Side-chain swaps in a minibinder against a Eubacteriales sporulation protein

The target is a sporulation protein from Eubacteriales, possibly a single domain of it.

Target sequence: MSGKRVRKNPEKEKDSSRIPYTFRENILTAMQVPGDLACKDPIITLTGPSRAVIENYKSILFYSGEKLIILTCKGKVILQGENLEIASYSPMEMEIKGFISCVLLERG

Starting binder sequence: MQELIRMVEESFGETELALIMIQNEARRQGASKEIQDRLANLGERLQYAYYDLIEELEREAAQ

Co-folded model of the target and the binder:
Amino acid sequence: MSGKRVRKNPEKEKDSSRIPYTFRENILTAMQVPGDLACKDPIITLTGPSRAVIENYKSILFYSGEKLIILTCKGKVILQGENLEIASYSPMEMEIKGFISCVLLERG
Amino acid sequence: MQELIRMVEESFGETELALIMIQNEARRQGASKEIQDRLANLGERLQYAYYDLIEELEREAAQ
Repeated sequence: MSGKRVRKNPEKEKDSSRIPYTFRENILTAMQVPGDLACKDPIITLTGPSRAVIENYKSILFYSGEKLIILTCKGKVILQGENLEIASYSPMEMEIKGFISCVLLERG
Repeated sequence: MQELIRMVEESFGETELALIMIQNEARRQGASKEIQDRLANLGERLQYAYYDLIEELEREAAQ
């Protein structure tokens, strides 16, 4: 557990219990140093109501089967639904599966 | 102070990932709703404590 943020390789199913870690020393350092230069809009890609991919996020503020709150540099992204699961997770991108009923964009 | 901040950030990244894995496993194991909610609330509290700590460390480093 070398303190790395682990990125899941999407080689298997959506319900993988393993999230492979990704060493992030150089990448995270670059993303941290110029905060406003690294401030990118979150990109949310929905595939029907069952899958979302969120890019350019900072962290997860809240995660449950019914709600996911993600901090971005432009505010919060809130997913509401049922049986929500973070199926893969990396420094720049996460994949969410389940039933997504609502996506709220809250300006920071 | 920059090395301490880096160590805290790195360690918390591993903690965040571990908690995601725990929450996924709890659902897979069929843990009660109460347990799943407690894990979600734990994650939220840890996240805010982490940001409070980082903010304080950064403020101290700027002195």

Every structure here is a prediction, and every ranking is computed from the modelled interface rather than measured.

1. The swap N24->H ranks far lower than the starting design, which remains the template, the best design so far. On the binder's first helix, N24 hydrogen-bonds to target Y63 and the backbone of I86, and rests against E85. With histidine, the binder cannot be placed reliably. The ring probably cannot reproduce the hydrogen-bond geometry of the smaller amide.

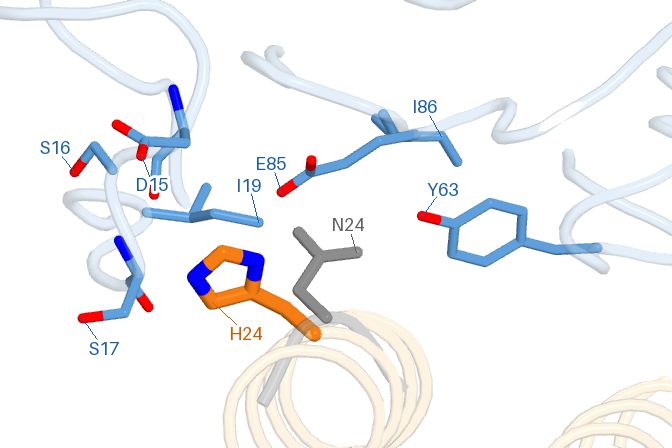
N24->H is overlaid on the template's pose near target Y63, E85 and I86, with the old side chain gray, the new one orange and target residues blue. Here and below, any dashes link polar atoms that lie close in one sampled model; the description keeps to bonds found in a majority of the models.

2. I20->Y also ranks far below the template. Binder I20, a helical turn from N24, sits against a hydrophobic patch formed by target I60, I86 and Y89. The tyrosine variant yields no dependable arrangement of the complex, which suggests that the patch lacks room for a large aromatic ring.

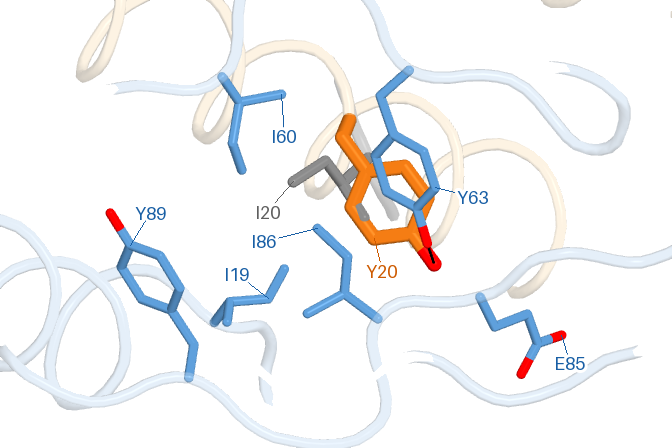
I20->Y is shown among target I60, Y63, I86 and Y89.

3. G13->Q ranks higher and becomes the template. Neither residue at this first-helix position keeps a steady hold on the target, although the binder shifts and its R27 loses contact with target E85. The contacts do not explain the gain. Glutamine may help by favoring a helix more than glycine does.

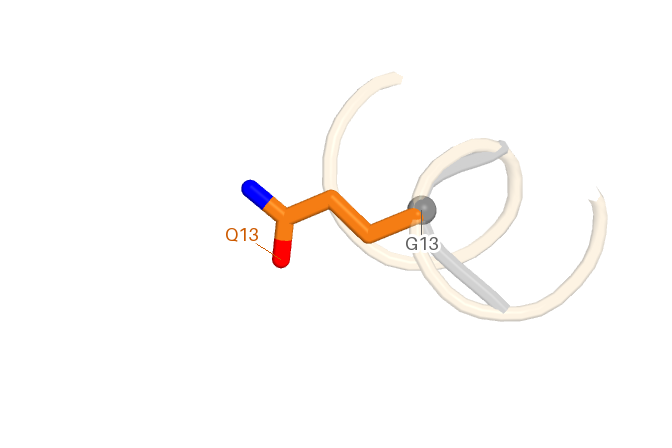
G13->Q is shown with the old binder laid onto the new pose and no target residue close enough to draw.

4. Together, L19->M and I20->V rank higher, and both swaps are carried forward. Binder position 19 has no lasting target contact before or after. I20 touches target I60, Y63, I86 and Y89, whereas V20 keeps only I86. As the pose shifts, binder E16 settles against target S59 and I60, binder R27 trades a hydrogen bond to target Y63 for contact with E85, and binder Q47 stops leaning on target I60. The smaller valine may let the helix seat better, but this round cannot separate the two swaps.

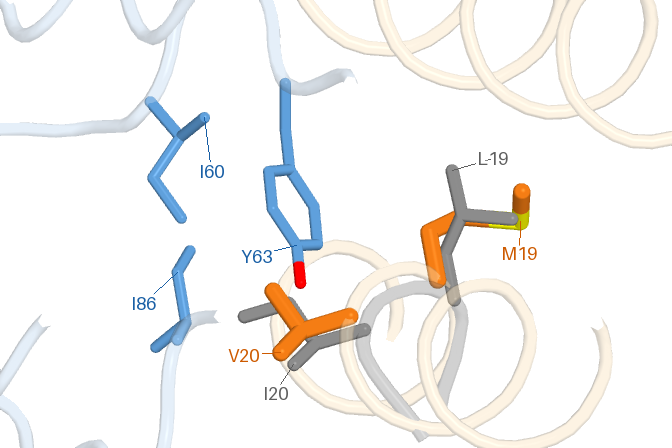
I20->V and L19->M are shown with target I60, Y63 and I86, the old binder laid onto the new pose.

5. R27->E drops the design far down the ranking. R27, on the binder's first helix, hydrogen-bonds to the backbone of target L84 and lies along E85, while the variant's placement is uncertain. Glutamate cannot donate that bond, and its negative charge is likely repelled by target E85.

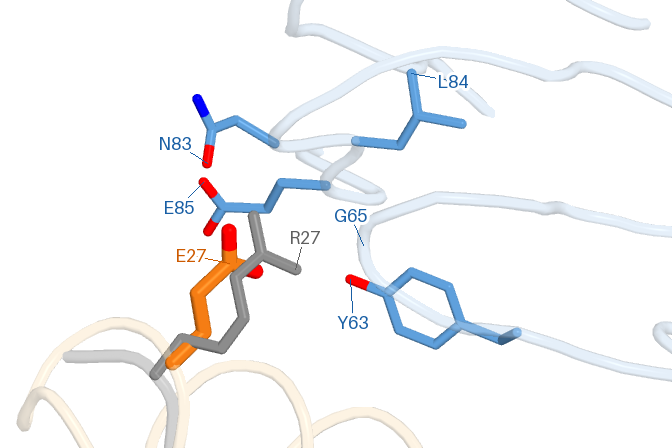
R27->E is overlaid on the template's pose beside target N83, L84 and E85.

6. R27->W likewise ranks far lower. No trustworthy pose emerges to replace the one in which arginine meets target L84 and E85. Tryptophan is neutral, so charge repulsion cannot be the cause here; its rigid bulk may fit poorly against this target loop.

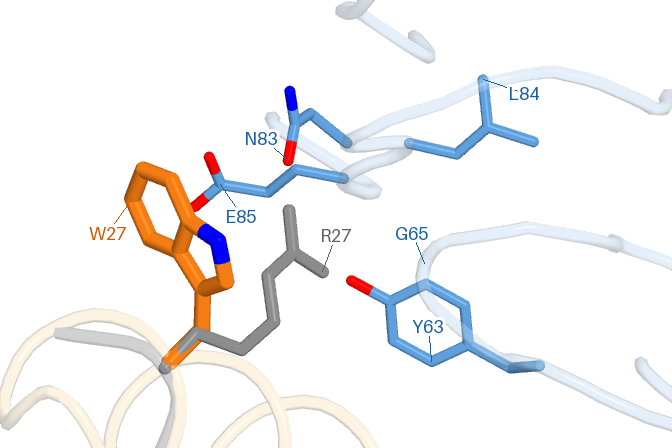
R27->W is overlaid on the template's pose near target Y63, L84 and E85.

7. With E16->N, the design ranks far lower. E16, on the binder's first helix, lies against target S59, I60 and Y89, hydrogen-bonding to Y89 and the I60 backbone. Asparagine keeps only the backbone bond. The binder shifts, and its Q23 and N24 lose their bonds to target Y63, while its Q47 and Y51 find the backbones of target Y63 and L61. Asparagine seems too short to bridge target I60 and Y89.

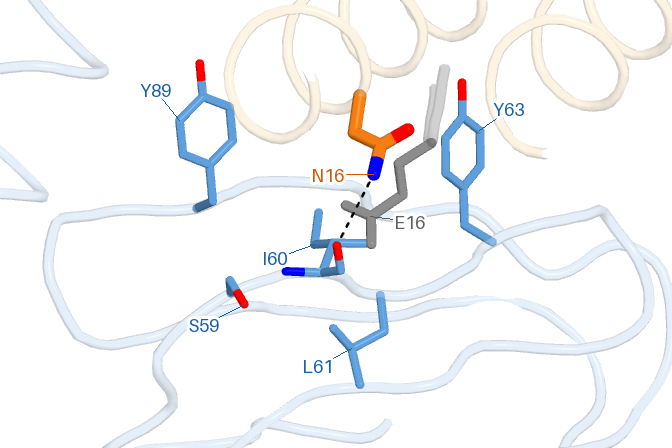
E16->N is shown with target S59, I60, L61, Y63 and Y89.

8. A40->W lands far below the template. On the binder's second helix, A40 fits against target F62 and S64. Tryptophan leaves the complex without a convincing pose, plausibly because the helix passes too close to this target strand to admit so large a ring.

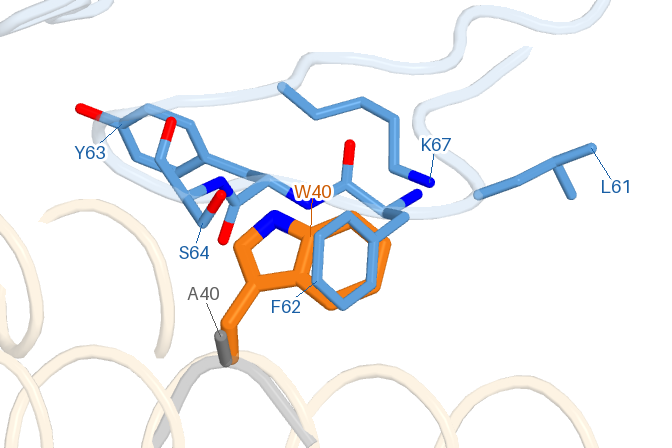
A40->W is overlaid on the template's pose beside target F62, Y63 and S64.

9. F12->R ranks higher and joins the template. F12, on the binder's first helix, makes no consistent target contact, while arginine grazes target K58 and S59 in a shifted pose. Such light contact, partly with another positive residue, explains little. A polar side chain may simply suit this edge of the interface better than a hydrophobic ring.

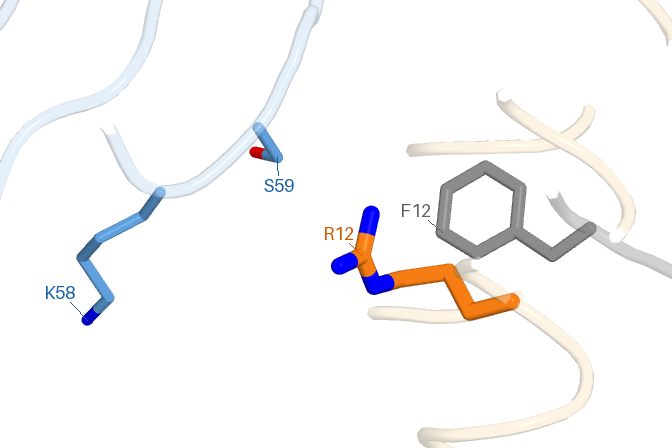
F12->R is shown next to target K58 and S59.

10. E16->P ranks lower than the new template. Proline still touches target I60 but gives up glutamate's hydrogen bonds to I60 and Y89. Binder R12 and Q47 now bond to target S59 in place of binder Y51, and the contacts of binder Q47 with target I60 and binder A40 with target S64 disappear. Losing glutamate's bridge probably matters again, and proline may also strain the helix.

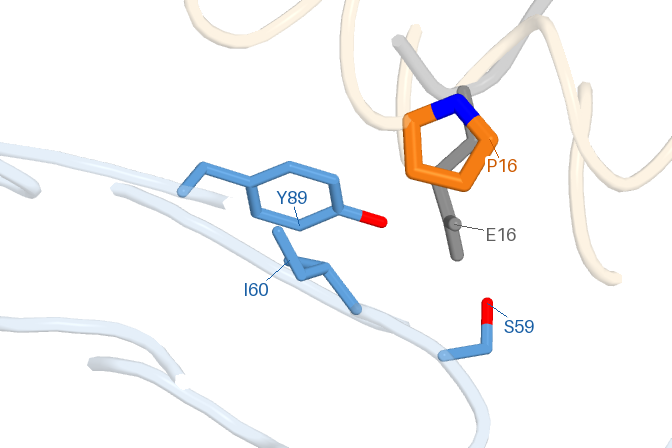
E16->P is shown with target S59, I60 and Y89.

11. The pair L17->Y and Q47->F ranks about level with the template and is not kept. On the binder's first helix, L17 touches target I27 and Y89, whereas Y17 touches F23 and Y89. On the second, F47 replaces a hydrogen bond to the target I60 backbone with nonpolar contact at I60 and L61. Binder Q13 and Y48 gain contacts, but binder Y51 loses its bond to target S59. The added packing may offset the lost bonds.

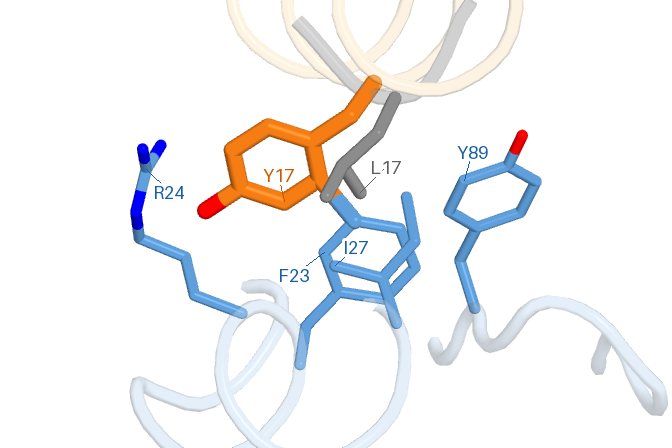
L17->Y is shown among target F23, R24, I27 and Y89.

12. Combining L17->Y with E44->Q leaves the rank essentially unchanged, so the template stands. The pose shifts, binder Y17 meets target R5 and Y89 instead of I27 and Y89, and binder Q47 loses its bond to target I60. On the second helix, binder position 44 rests on target F62 with either side chain, suggesting that this contact needs no charge.

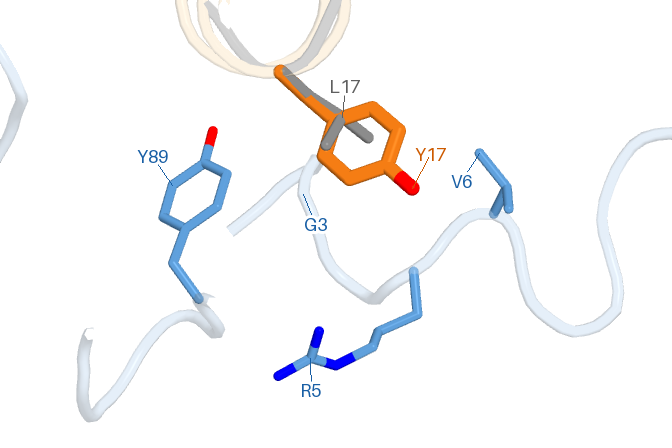
L17->Y is shown near target R5 and Y89, the old binder laid onto the new pose.

13. E16->V with M21->G ranks far lower. Binder V16 touches target I60 but cannot make glutamate's hydrogen bonds. Binder position 21 only brushes the target, at F23 before and Y89 after. In the shifted pose, binder Q47 leaves target I60 for S59, which loses its bond to binder Y51. The result fits the other E16 swaps, although glycine could also destabilize the first helix.

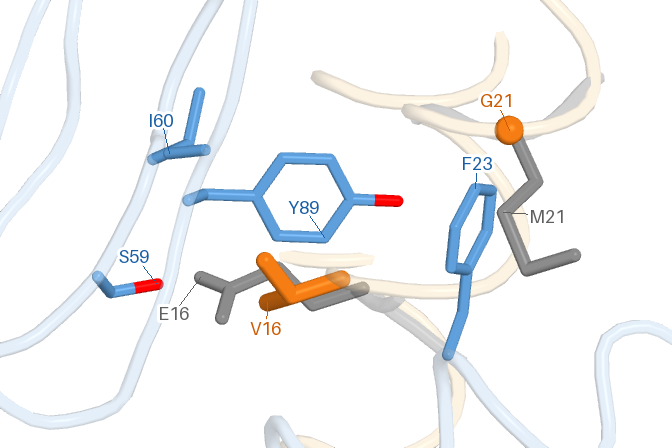
E16->V and M21->G are shown with target F23, S59, I60 and Y89, the old binder laid onto the new pose.

14. R27->N ranks about the same, and the template keeps arginine. Binder R27 hydrogen-bonds to the backbones of target N83 and L84 and lies against E85. Asparagine merely skims E85, which binder N24 now contacts as the pose shifts. Arginine's bonds thus look dispensable, so rounds 5 and 6 more likely reflect the negative charge and bulk they introduce.

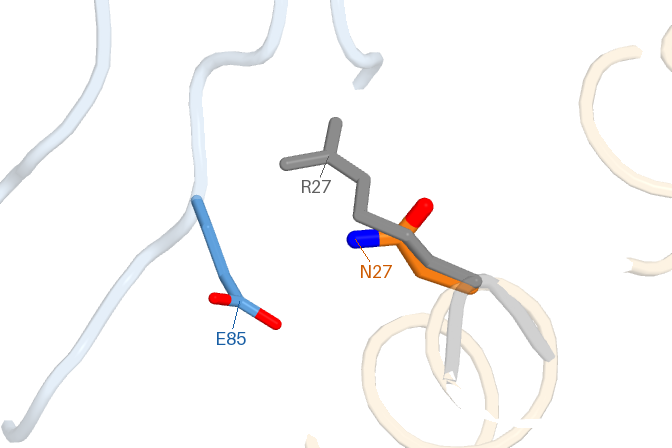
R27->N is shown beside target E85, the old binder laid onto the new pose.

15. A40->S roughly ties with the template and is not carried forward. Serine keeps alanine's contact with target F62 and exchanges the one with S64 for a hydrogen bond to the Y63 backbone. A small polar group evidently fits, though its new bond may only repay the cost of shedding water.

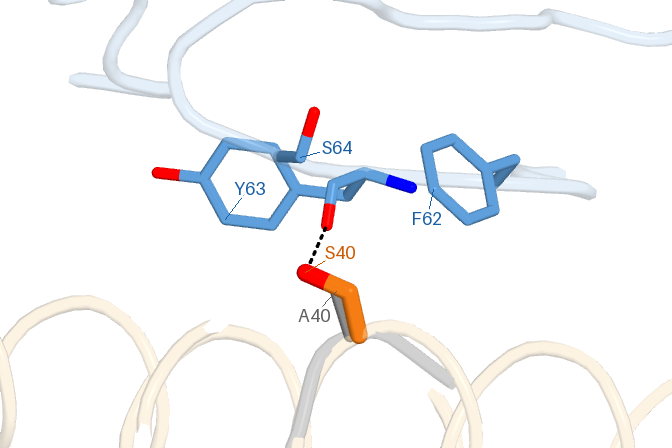
A40->S is shown against target F62, Y63 and S64.

16. Swapping L17->M and A40->I together lowers the rank. Binder M17 keeps target Y89 but loses I27, while binder I40 still touches target F62 and S64. The binder shifts, breaking its K33 salt bridge to target E66 and its Q47 bond to target I60, though also parting its D37 from the like-charged E66. Isoleucine may wedge the second helix outward, consistent with round 8, but neither swap is tested alone.

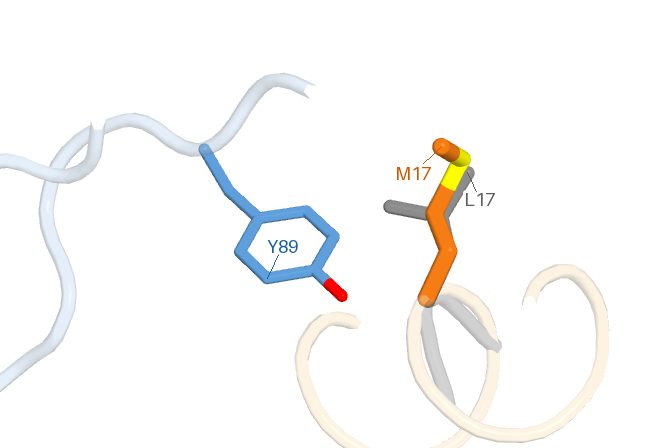
L17->M is shown beside target Y89, the old binder laid onto the new pose.

17. L17->Q makes no real difference to the rank, and leucine stays. Binder Q17 loses target I27 but remains against Y89, to which its backbone now hydrogen-bonds. The pose shifts, and binder N24 gains packing against target Y63. Position 17 apparently does not require a hydrophobic side chain.

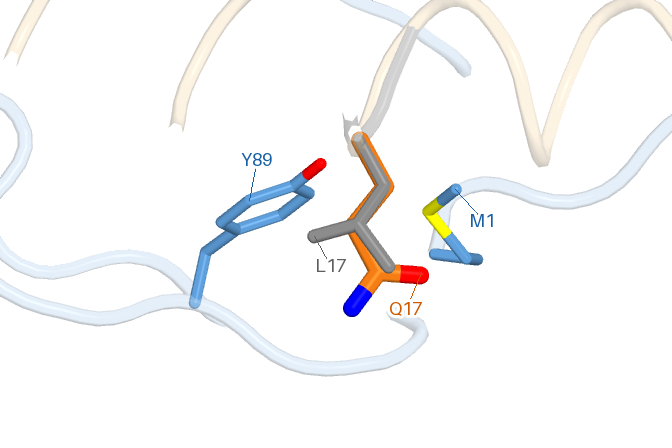
L17->Q is shown near target M1 and Y89, the old binder laid onto the new pose.

The best design overall is the template from round 9. It carries F12->R, G13->Q, L19->M and I20->V, ranks far higher than the start, and has a confidently predicted interface.

Final binder sequence: MQELIRMVEESRQETELAMVMIQNEARRQGASKEIQDRLANLGERLQYAYYDLIEELEREAAQ

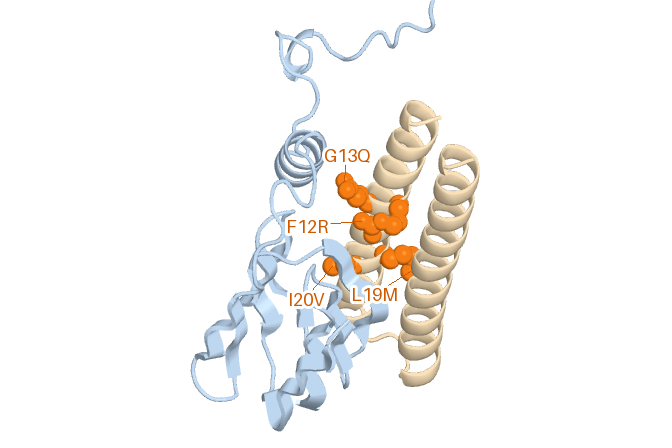
The final complex is shown with the target pale blue, the binder pale orange and side chains that differ from the start as orange spheres.

Against this target, the predictions favor a first helix that combines hydrogen bonds to the target backbone with compact hydrophobic packing. Binder E16 bridges target I60 and Y89, and every variant lacking it ranks lower. Binder N24 links target Y63 and I86, and histidine is a poor substitute. Between them, binder position 20 suits a modest aliphatic residue such as valine. Glutamine at 13 and arginine at 12 are favored despite making little or no contact.

On the second helix, the predictions favor alanine or serine at 40, facing target F62. Binder Q23, K33 and Y51 also engage the target, at Y63, E66 and S59 respectively, but their importance is untested. Binder positions 17, 44 and 47 appear more tolerant, the latter two judged only in paired swaps, and 27 accepts arginine or asparagine. For better predicted binding, avoid replacing E16, placing a negative charge at 27 beside target E85, or putting large aromatic rings at binder positions 20, 27 or 40.